The starting design is a nanobody that lies across helices and loops of a gamma-glutamylcyclotransferase from Motiliproteus, holding on through all three of its complementarity-determining regions (CDRs). Every structure and binding effect described here is a model prediction, not an experimental finding.

Target sequence: MNSSMRHPARQVLYLAYGSNLHPQRLGARLSRCTLVARVEIADRRLDFSKRGRDGSGKCTLTELPGHTSFGALFQIPADQIPLLDRIEGGYQRLSIGLDLDGKRQEGFTYLAEPALIETTLLPFDWYLALVTLGARYLGLPPQYQQQLAIQQSRQDLRPEAEVSYQQIAPLDHPDHRRCQHELLEAKLIDWRI

Starting nanobody: QVQLQESGGGLVQPGGSLRLSCAASGSIFNIIMMGWYRQAPGKQREQVATITDSGATDYADSVKGRFTISRDNAKNTVYLQMNSLKPEDTAVYYCNAKRLLDSGIVISSWGQGTQVTVSS

Modelled complex:
Amino acid sequence: MNSSMRHPARQVLYLAYGSNLHPQRLGARLSRCTLVARVEIADRRLDFSKRGRDGSGKCTLTELPGHTSFGALFQIPADQIPLLDRIEGGYQRLSIGLDLDGKRQEGFTYLAEPALIETTLLPFDWYLALVTLGARYLGLPPQYQQQLAIQQSRQDLRPEAEVSYQQIAPLDHPDHRRCQHELLEAKLIDWRI
Amino acid sequence: QVQLQESGGGLVQPGGSLRLSCAASGSIFNIIMMGWYRQAPGKQREQVATITDSGATDYADSVKGRFTISRDNAKNTVYLQMNSLKPEDTAVYYCNAKRLLDSGIVISSWGQGTQVTVSS
């Protein structure tokens, strides 16, 4: 018997809205991911108030009526969820409902643990760059990209920072500046738990 | 500062088997995934198999059913059992370990590589 099955492992939908927006970035952290859609996220503001282990501000979504944020929907193997959980230390994983091309789908995302929200933090400039390049790659609305362009950040002066700055170039490469295929459009329609 | 030591490569006839080993030492805290990649002359390095700390595995389509990755957590060692070897499996095989830094960056450490040659 040929042990090579034509069906992949069970797949799940992951909503990214921060540094994982760009598939080159997420792909470096997981074994496999497929970009499926842009996602509209109503009544939430993107901010950089989640305290990272490095002392910098990382992305989360704060409830704010009337504000719209955007994300990327990825298909990933379900057995990669524990890996993402480790990468997303200090976040809680939440189930979400999505409207994907008019059909309800289930997925998940990460929001900062409340104890780690600190509104005075700034992101490192390399981290902000990853978020900004992801937003450009996806073609997110110009007003949203402008919001990112004016976000305050700070230089990473730690001895190990060179590795972090090296993460920018692959996303800014001409071949990775813009998504070259049509993406589906999705909306986040409810939060579970 | 993770050091990766590969072993187990060599010359084997088509249809034969080899078992590669990769031991991680040094600053091994926060290794979240290990795996094997290979590069044949004139070709790009490609993923062969990976295994996470939770035991989730992923394989290139070209090796599914023939290769098996496993790990011994106590020894921080991963193994690649390669069965039914074919000439197209000839390559330098590199061990990779991905580490999660406090910044949230995932970085790779690479071994020096071990040659696998499948030829009659």
């Amino acid at each position: 018997m040929n042990s090579s099955m034509r069906h992949p492992a069970r797949q799940v939908l992951y909503l990214a809205y921060g540094s994982n927006l760009h598939p080159q970035r997420l792909g470096a952290r997981l074994s496999r991911c497929t970009l499926v859609a842009r996602v509209e996220i109503a009544d939430r503001r993107l901010d950089f108030s989640k305290r990272g282990r490095d002392g910098s501000g990382k992305c989360t979504l704060t409830e704010l009526p009337g504000h719209t944020s955007f994300g990327a929907l990825f298909q990933i193997p379900a057995d990669q969820i524990p890996l993402l959980d480790r990468i997303e230390g200090g976040y809680q994983r939440l189930s979400i409902g999505l409207d994907l091309d008019g059909k309800r789908q289930e997925g998940f995302t990460y929001l900062a643990e409340p104890a780690l929200i600190e509104t005075t933090l700034l992101p490192f400039d390399w981290y902000l760059a990853l978020v900004t390049l992801g937003a450009r790659y996806l073609g997110l609305p110009p007003q949203y990209q402008q919001q990112l362009a004016i976000q305050q950040s700070r230089q990473d002066l730690r001895p190990e920072a060179e590795v972090s700055y090296q993460q920018i170039a692959p996303l800014d490469h001409p071949d990775h500046r813009r998504c070259q295929h049509e993406l589906l459009e999705a909306k986040l329609i409810d939060w579970r738990i | 500062q993770v050091q990766l030591q590969e072993s187990g490569g060599g010359l084997v006839q088509p249809g034969g088997s080899l078992r590669l080993s990769c031991a991680a030492s040094g600053s091994i805290f926060n290794i979240i995934m290990m795996g094997w990649y290979r590069q044949a002359p004139g070709k790009q390095r490609e993923q062969v198999a990976t295994i996470t700390d939770s035991g989730a595995t992923d394989y290139a389509d070209s090796v599914k059913g023939r290769f098996t990755i496993s790990r011994d957590n106590a020894k921080n060692t991963v193994y690649l059992q390669m069965n039914s070897l074919k000439p197209e499996d000839t390559a330098v095989y590199y061990c990779n370990a991905k580490r999660l830094l406090d910044s949230g960056i995932v970085i790779s450490s690479w071994g020096q590589g071990t040659q696998v040659t499948v030829s009659s």

Numbering runs sequentially along each chain and follows no antibody scheme. The binder's Ile32 and Leu100 rest on a target helix carrying Arg86 and Ile87. Its Asp53, Asp58 and Asp102 form salt bridges with the target's Arg86, Arg32 and Arg53, respectively, while CDR3 reaches across to the target's Trp126. All mutations are in the binder, and each step starts from the best design so far.

## Step 1

What is the binding outcome of Asp58→Tyr?

Prediction: A reduction. In CDR2, Asp58 lies against the target's Ser31 and pairs with its Arg32. Tyrosine keeps the serine contact but has no charge to offer the arginine, which probably explains the loss. The starting design stays.

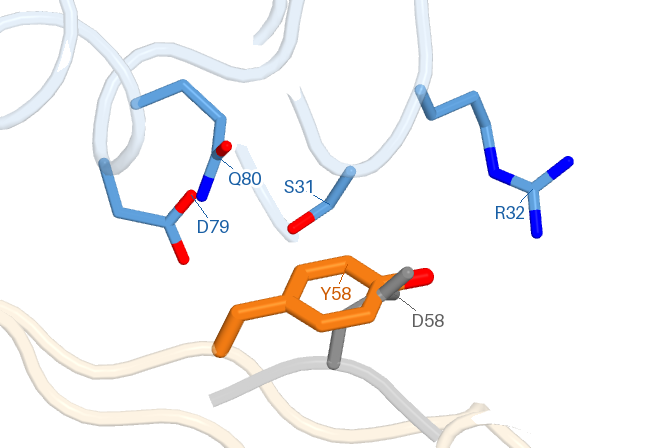
Asp58→Tyr near the target's Ser31 and Arg32, with the old side chain gray, the new one orange and target residues blue. In every panel, a dashed line is a polar contact in that particular model; some don't hold up in repeat predictions, and the text doesn't count them.

## Step 2

Does Thr57→Gly + Lys98→Phe give a stronger binder, a weaker binder or no change?

Prediction: A much weaker binder, with no reliable placement on the target. Thr57 in CDR2 only grazes the target's Asp79, but Lys98 in CDR3 hydrogen-bonds to the backbone of the target's Ala28. A phenylalanine side chain cannot make that bond, though glycine may also loosen CDR2.

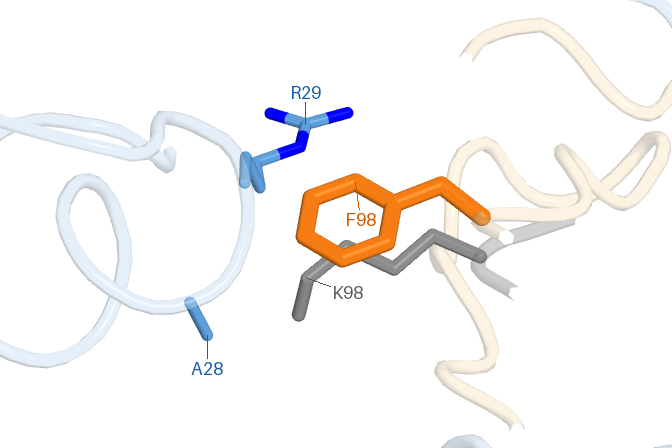
Lys98→Phe near the target's Ala28 and Arg29.

## Step 3

Will Ser54→Gly + Lys98→Gly + Gly104→Ala let the binder engage the target more strongly?

Prediction: No, far less strongly, and the docking becomes uncertain. Ser54 in CDR2 has little contact to lose. The Lys98 side chain is gone again, and alanine adds a methyl group where Gly104 makes a backbone hydrogen bond to the target's Arg29. Any of these could contribute.

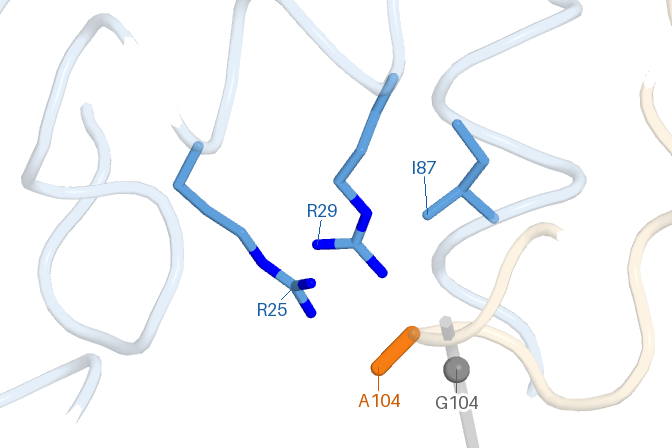
Gly104→Ala, laid onto the earlier pose, near the target's Arg25, Arg29 and Ile87.

## Step 4

Does Ser54→Asp + Ser103→Thr outperform the best design so far?

Prediction: No, it underperforms. Binder position 54 stays peripheral. In CDR3, Ser103 touches the target's Trp126 and makes a backbone hydrogen bond to its Lys58; threonine does neither, and neighboring Asp102 loses its salt bridge. The branched side chain may unsettle the loop, though it is not tested alone.

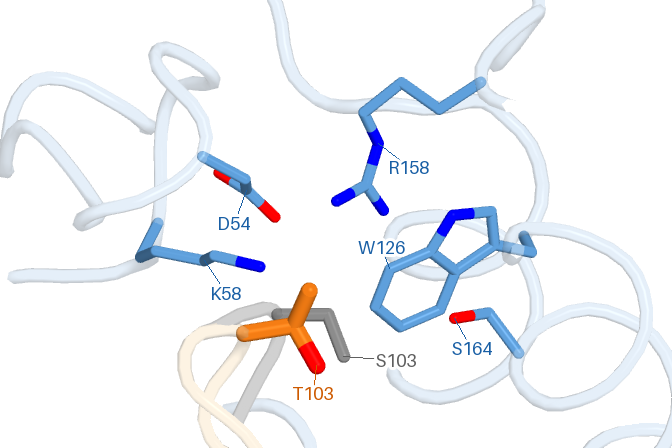
Ser103→Thr near the target's Lys58, Trp126 and Arg158.

## Step 5

What does Asp102→Glu do to binding?

Prediction: It reduces it. Asp102 in CDR3 nestles against the target's Arg53 in a salt bridge, whereas glutamate only brushes that arginine and the target's Asp54. The charge is unchanged, so the extra methylene probably misplaces the carboxylate.

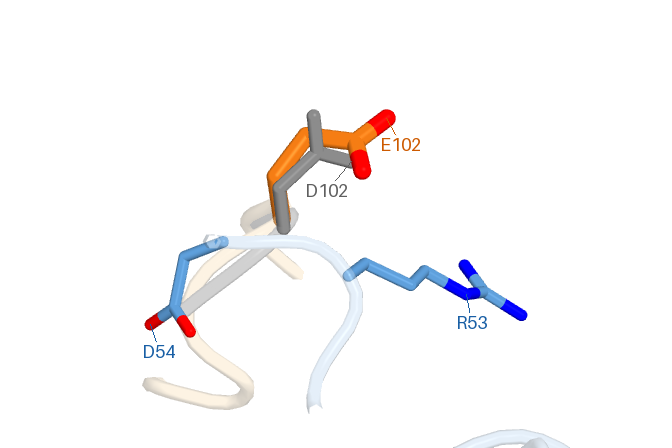
Asp102→Glu near the target's Arg53 and Asp54.

## Step 6

Where does Leu100→Tyr + Asp102→Lys belong: stronger, weaker or unchanged?

Prediction: Much weaker, with no dependable binding mode. Tyrosine puts a larger, more polar ring where Leu100 fits against the target's Arg86 and Ile87, and lysine brings positive charge toward the target's Arg53. Crowding and repulsion are both plausible.

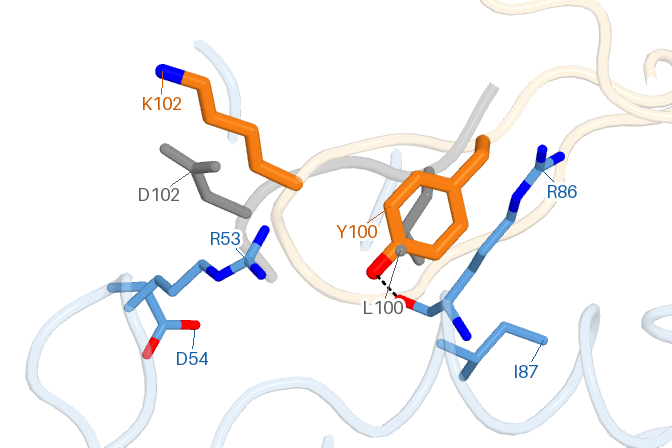
Leu100→Tyr + Asp102→Lys near the target's Arg53, Arg86 and Ile87.

## Step 7

Will Thr52→Val + Lys98→Asn + Ser103→Arg tighten the binder's hold?

Prediction: No, it loosens it greatly, and no convincing complex emerges. Thr52 in CDR2 is only lightly engaged. Asparagine may be too short to replace the Lys98 hydrogen bond, and arginine brings bulk and like charge near the target's Lys58. Their effects cannot be separated.

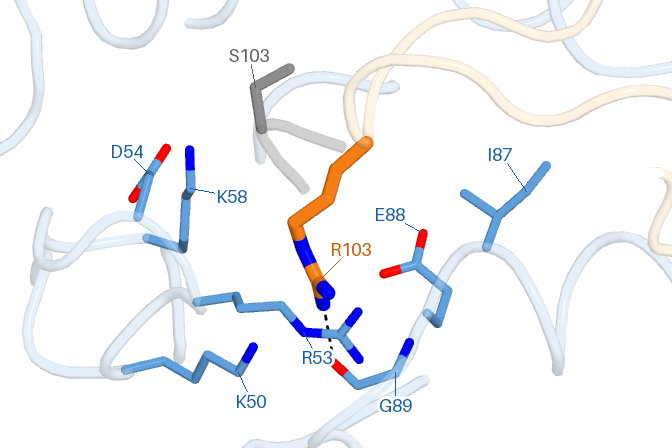
Ser103→Arg near the target's Arg53, Asp54, Lys58 and Glu88.

## Step 8

Is it correct that Gly104→Phe beats the best design so far?

Prediction: No, it falls short. The backbone hydrogen bond to the target's Arg29 survives, and the ring meets the target's Arg53, Ile87 and Gly89. But the binder's Asp102 loses Arg53 and its Ile32 loses Ile87. The added bulk seems to displace more useful contacts than it supplies.

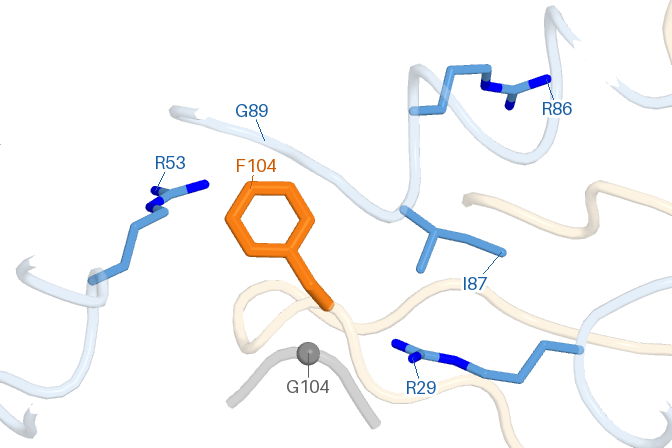
Gly104→Phe near the target's Arg29, Arg53, Ile87 and Gly89.

## Step 9

What is the binding outcome of Tyr59→Glu?

Prediction: An improvement, making this the best design so far. Both side chains merely skim the target's Arg32, so direct contacts do not explain it. Elsewhere, the binder's Met33 gains the target's Leu30, and framework Gln47 hydrogen-bonds to the backbone of the target's Ser31. Extra negative charge may suit this arginine-rich surface.

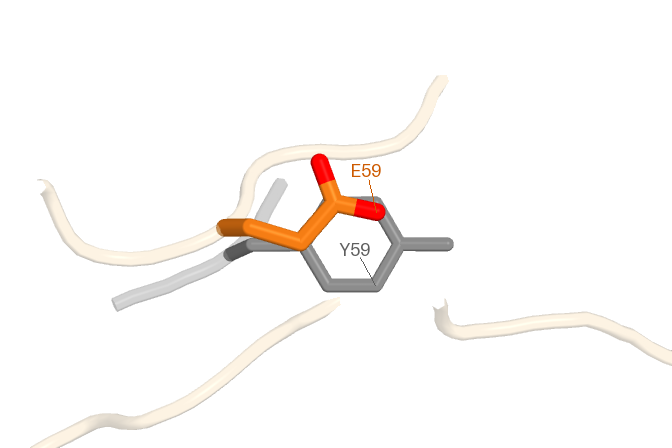
Tyr59→Glu, with no target residue close enough to be drawn.

## Step 10

Is Asp53→Glu + Ser54→Asp + Ile107→Val stronger, weaker or no different?

Prediction: Stronger, and all three mutations are carried forward. Glu53 preserves the salt bridge to the target's Arg86. The binder's Asp54 and Val107 settle against the target's Pro82 and Val163, which their predecessors only approach, and Met33 gains the target's Leu83. A snugger fit may be responsible, but no single mutation can claim the credit.

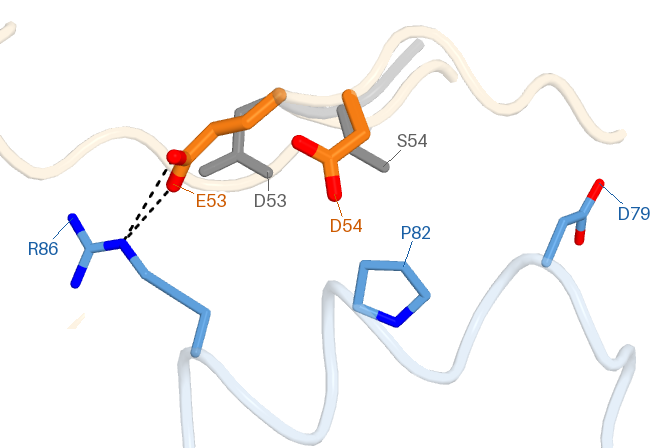
Asp53→Glu + Ser54→Asp near the target's Asp79, Pro82 and Arg86.

## Step 11

Will Met33→Ala + Gly104→Leu make the binder engage more strongly?

Prediction: No, far less strongly, and its position becomes unclear. Met33 in CDR1 now spans the target's Leu30, Ser31 and Leu83, which alanine is probably too small to do. Leucine also adds bulk at position 104, where phenylalanine was already unfavorable.

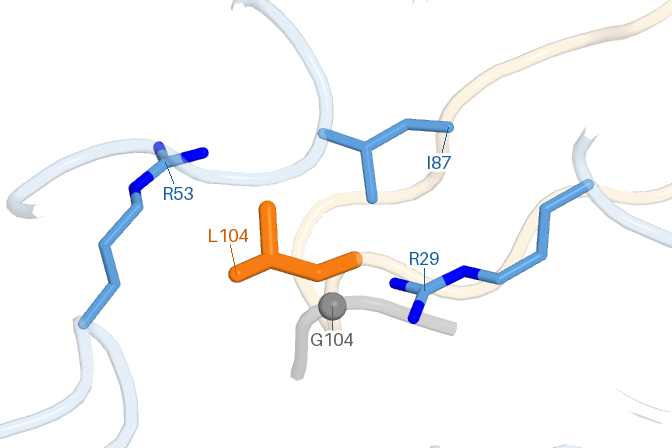
Gly104→Leu near the target's Arg29, Arg53 and Ile87.

## Step 12

Does Ser103→Asp + Val107→Leu outperform the best design so far?

Prediction: No, it is on par, and neither mutation is kept. Asp103 trades serine's Trp126 contact and Lys58 hydrogen bond for bonds to the backbone of the target's Arg53 and Asp54, close to the latter's negative charge. Leu107 still meets the target's Val163, but the binder's Thr52 and Ile105 each lose a contact. Gains and losses appear to cancel.

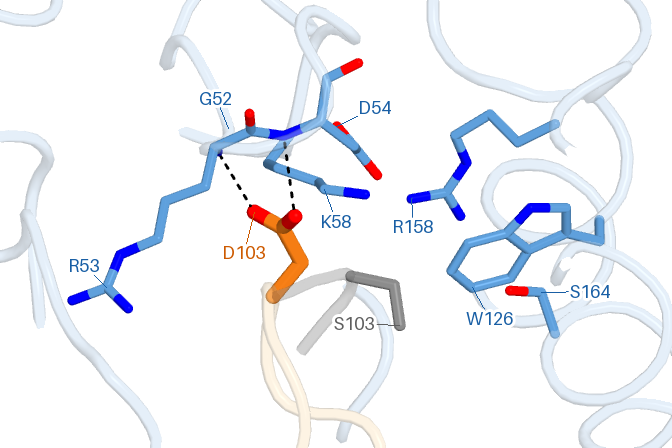
Ser103→Asp near the target's Gly52, Arg53, Asp54 and Lys58.

## Step 13

How does Ala56→Tyr + Lys98→Ser + Asp102→Lys affect binding?

Prediction: A large reduction, leaving no trustworthy pose. Tyrosine may crowd the spot where Ala56 in CDR2 touches the target's Asp79. Serine lacks the reach of Lys98, and Lys102 again sets like charge beside the target's Arg53. The blame cannot be divided.

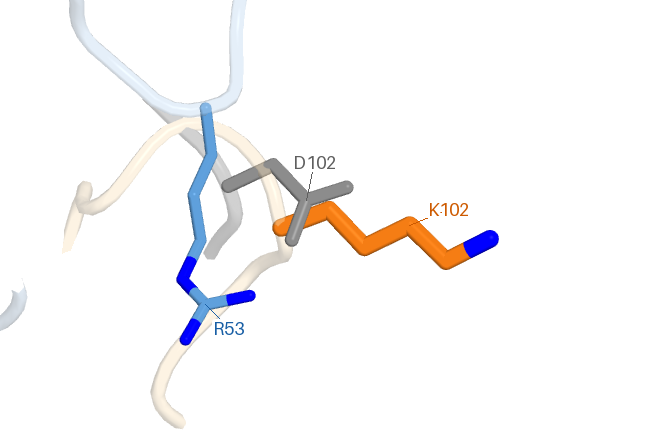
Asp102→Lys, laid onto the earlier pose, near the target's Arg53.

## Step 14

Which bin fits Asp102→Ser: stronger binder, weaker binder or no change?

Prediction: Weaker binder, by a wide margin. Asp102 still rests on the target's Arg53, although without a salt bridge at this stage, while serine makes only glancing contacts. Together with the glutamate result, this suggests that both aspartate's charge and its short length matter.

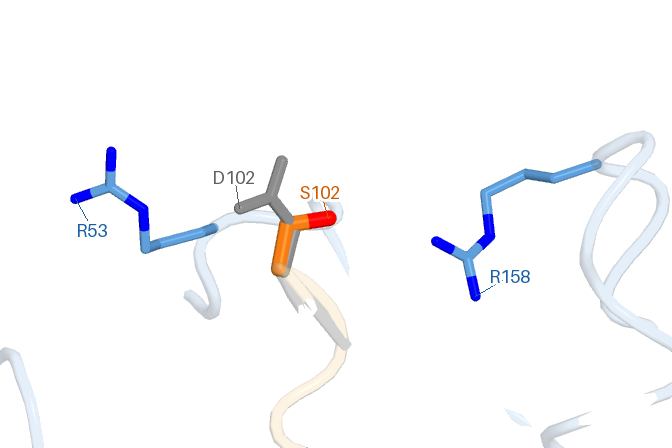
Asp102→Ser near the target's Arg53 and Arg158.

## Step 15

Will Asp58→Val + Leu100→Gln + Val107→Lys strengthen engagement?

Prediction: No, it weakens it, and the binder shifts. Val58 gives up the hydrogen bond to the target's Ser31 and the salt bridge to its Arg32, landing on its Asp79 and Pro82. Gln100 bonds to the backbone of the target's Ile87 but leaves Arg86, and Lys107 finds no lasting partner. The binder's Ile32 and Met33 also lose contacts. Removing a charged anchor and two nonpolar side chains together may let the binder slide.

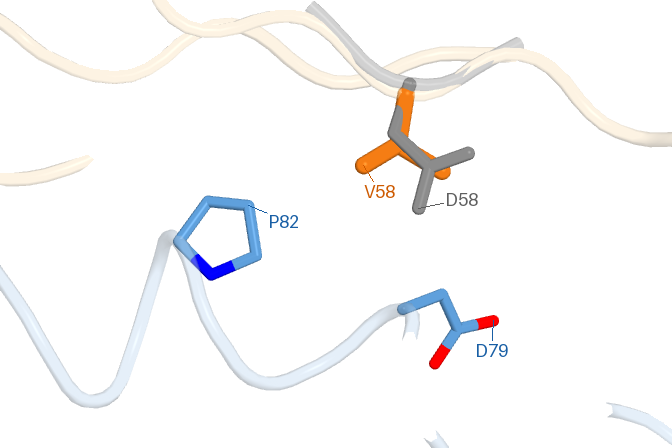
Asp58→Val near the target's Asp79 and Pro82, with the old binder laid onto the new pose.

## Step 16

Is it correct that Ser103→Asp + Ile105→Ser outperforms the best design so far?

Prediction: Yes, it does, and both mutations are kept. This time Asp103 retains the target's Lys58 and Trp126, adding a salt bridge to its Arg158 and a hydrogen bond to its Ser164. Ser105 replaces isoleucine's packing with hydrogen bonds to the target's Ser164 and Gln167. These gains apparently outweigh the nearby negative charges of the target's Asp54 and Asp156, and Asp102's lost contact with Arg53. The smaller Ser105 may let Asp103 settle differently than in step 12, but neither mutation is tested alone.

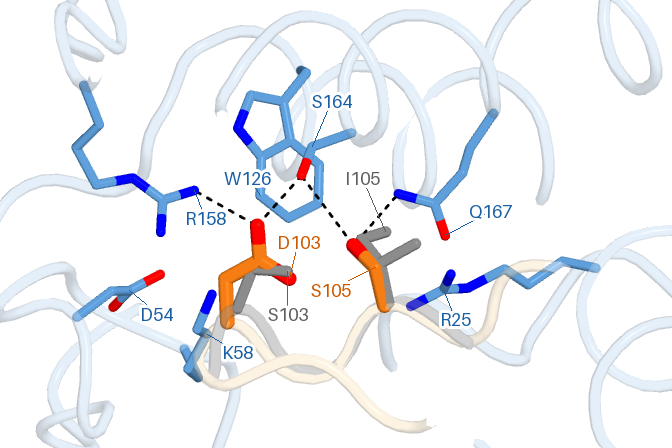
Ser103→Asp + Ile105→Ser near the target's Lys58, Trp126, Arg158, Ser164 and Gln167.

## The resulting design

The best design overall carries Asp53→Glu + Ser54→Asp + Tyr59→Glu + Ser103→Asp + Ile105→Ser + Ile107→Val. It is predicted to bind far better than the start, with a confidently modelled interface in which Glu59 now pairs with the target's Arg6.

Final nanobody: QVQLQESGGGLVQPGGSLRLSCAASGSIFNIIMMGWYRQAPGKQREQVATITEDGATDEADSVKGRFTISRDNAKNTVYLQMNSLKPEDTAVYYCNAKRLLDDGSVVSSWGQGTQVTVSS

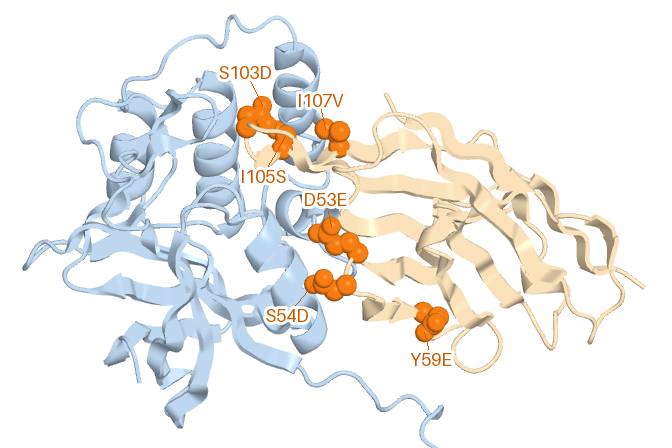
The final complex, with the target pale blue, the binder pale orange and side chains that differ from the start as orange spheres.

The predictions favor well-placed acids facing this target's arginines: the binder's Glu53 at Arg86, Asp58 at Arg32, Glu59 at Arg6 and Asp103 at Arg158. They also favor keeping Asp102, although its final contacts do not show why. The binder's nonpolar Ile32, Met33, Leu100 and Val106 cover the patch around the target's Leu83 and Ile87, with Val107 on Val163. Small, polar Ser105 suits the target's Ser164 and Gln167, at least alongside Asp103.

The models likewise favor retaining Gly104 and Lys98, though Lys98 is only ever changed with other residues. They argue against removing or lengthening the acid at binder position 102, neutralizing position 58, adding bulk at 104 or bringing new positive charge into CDR3.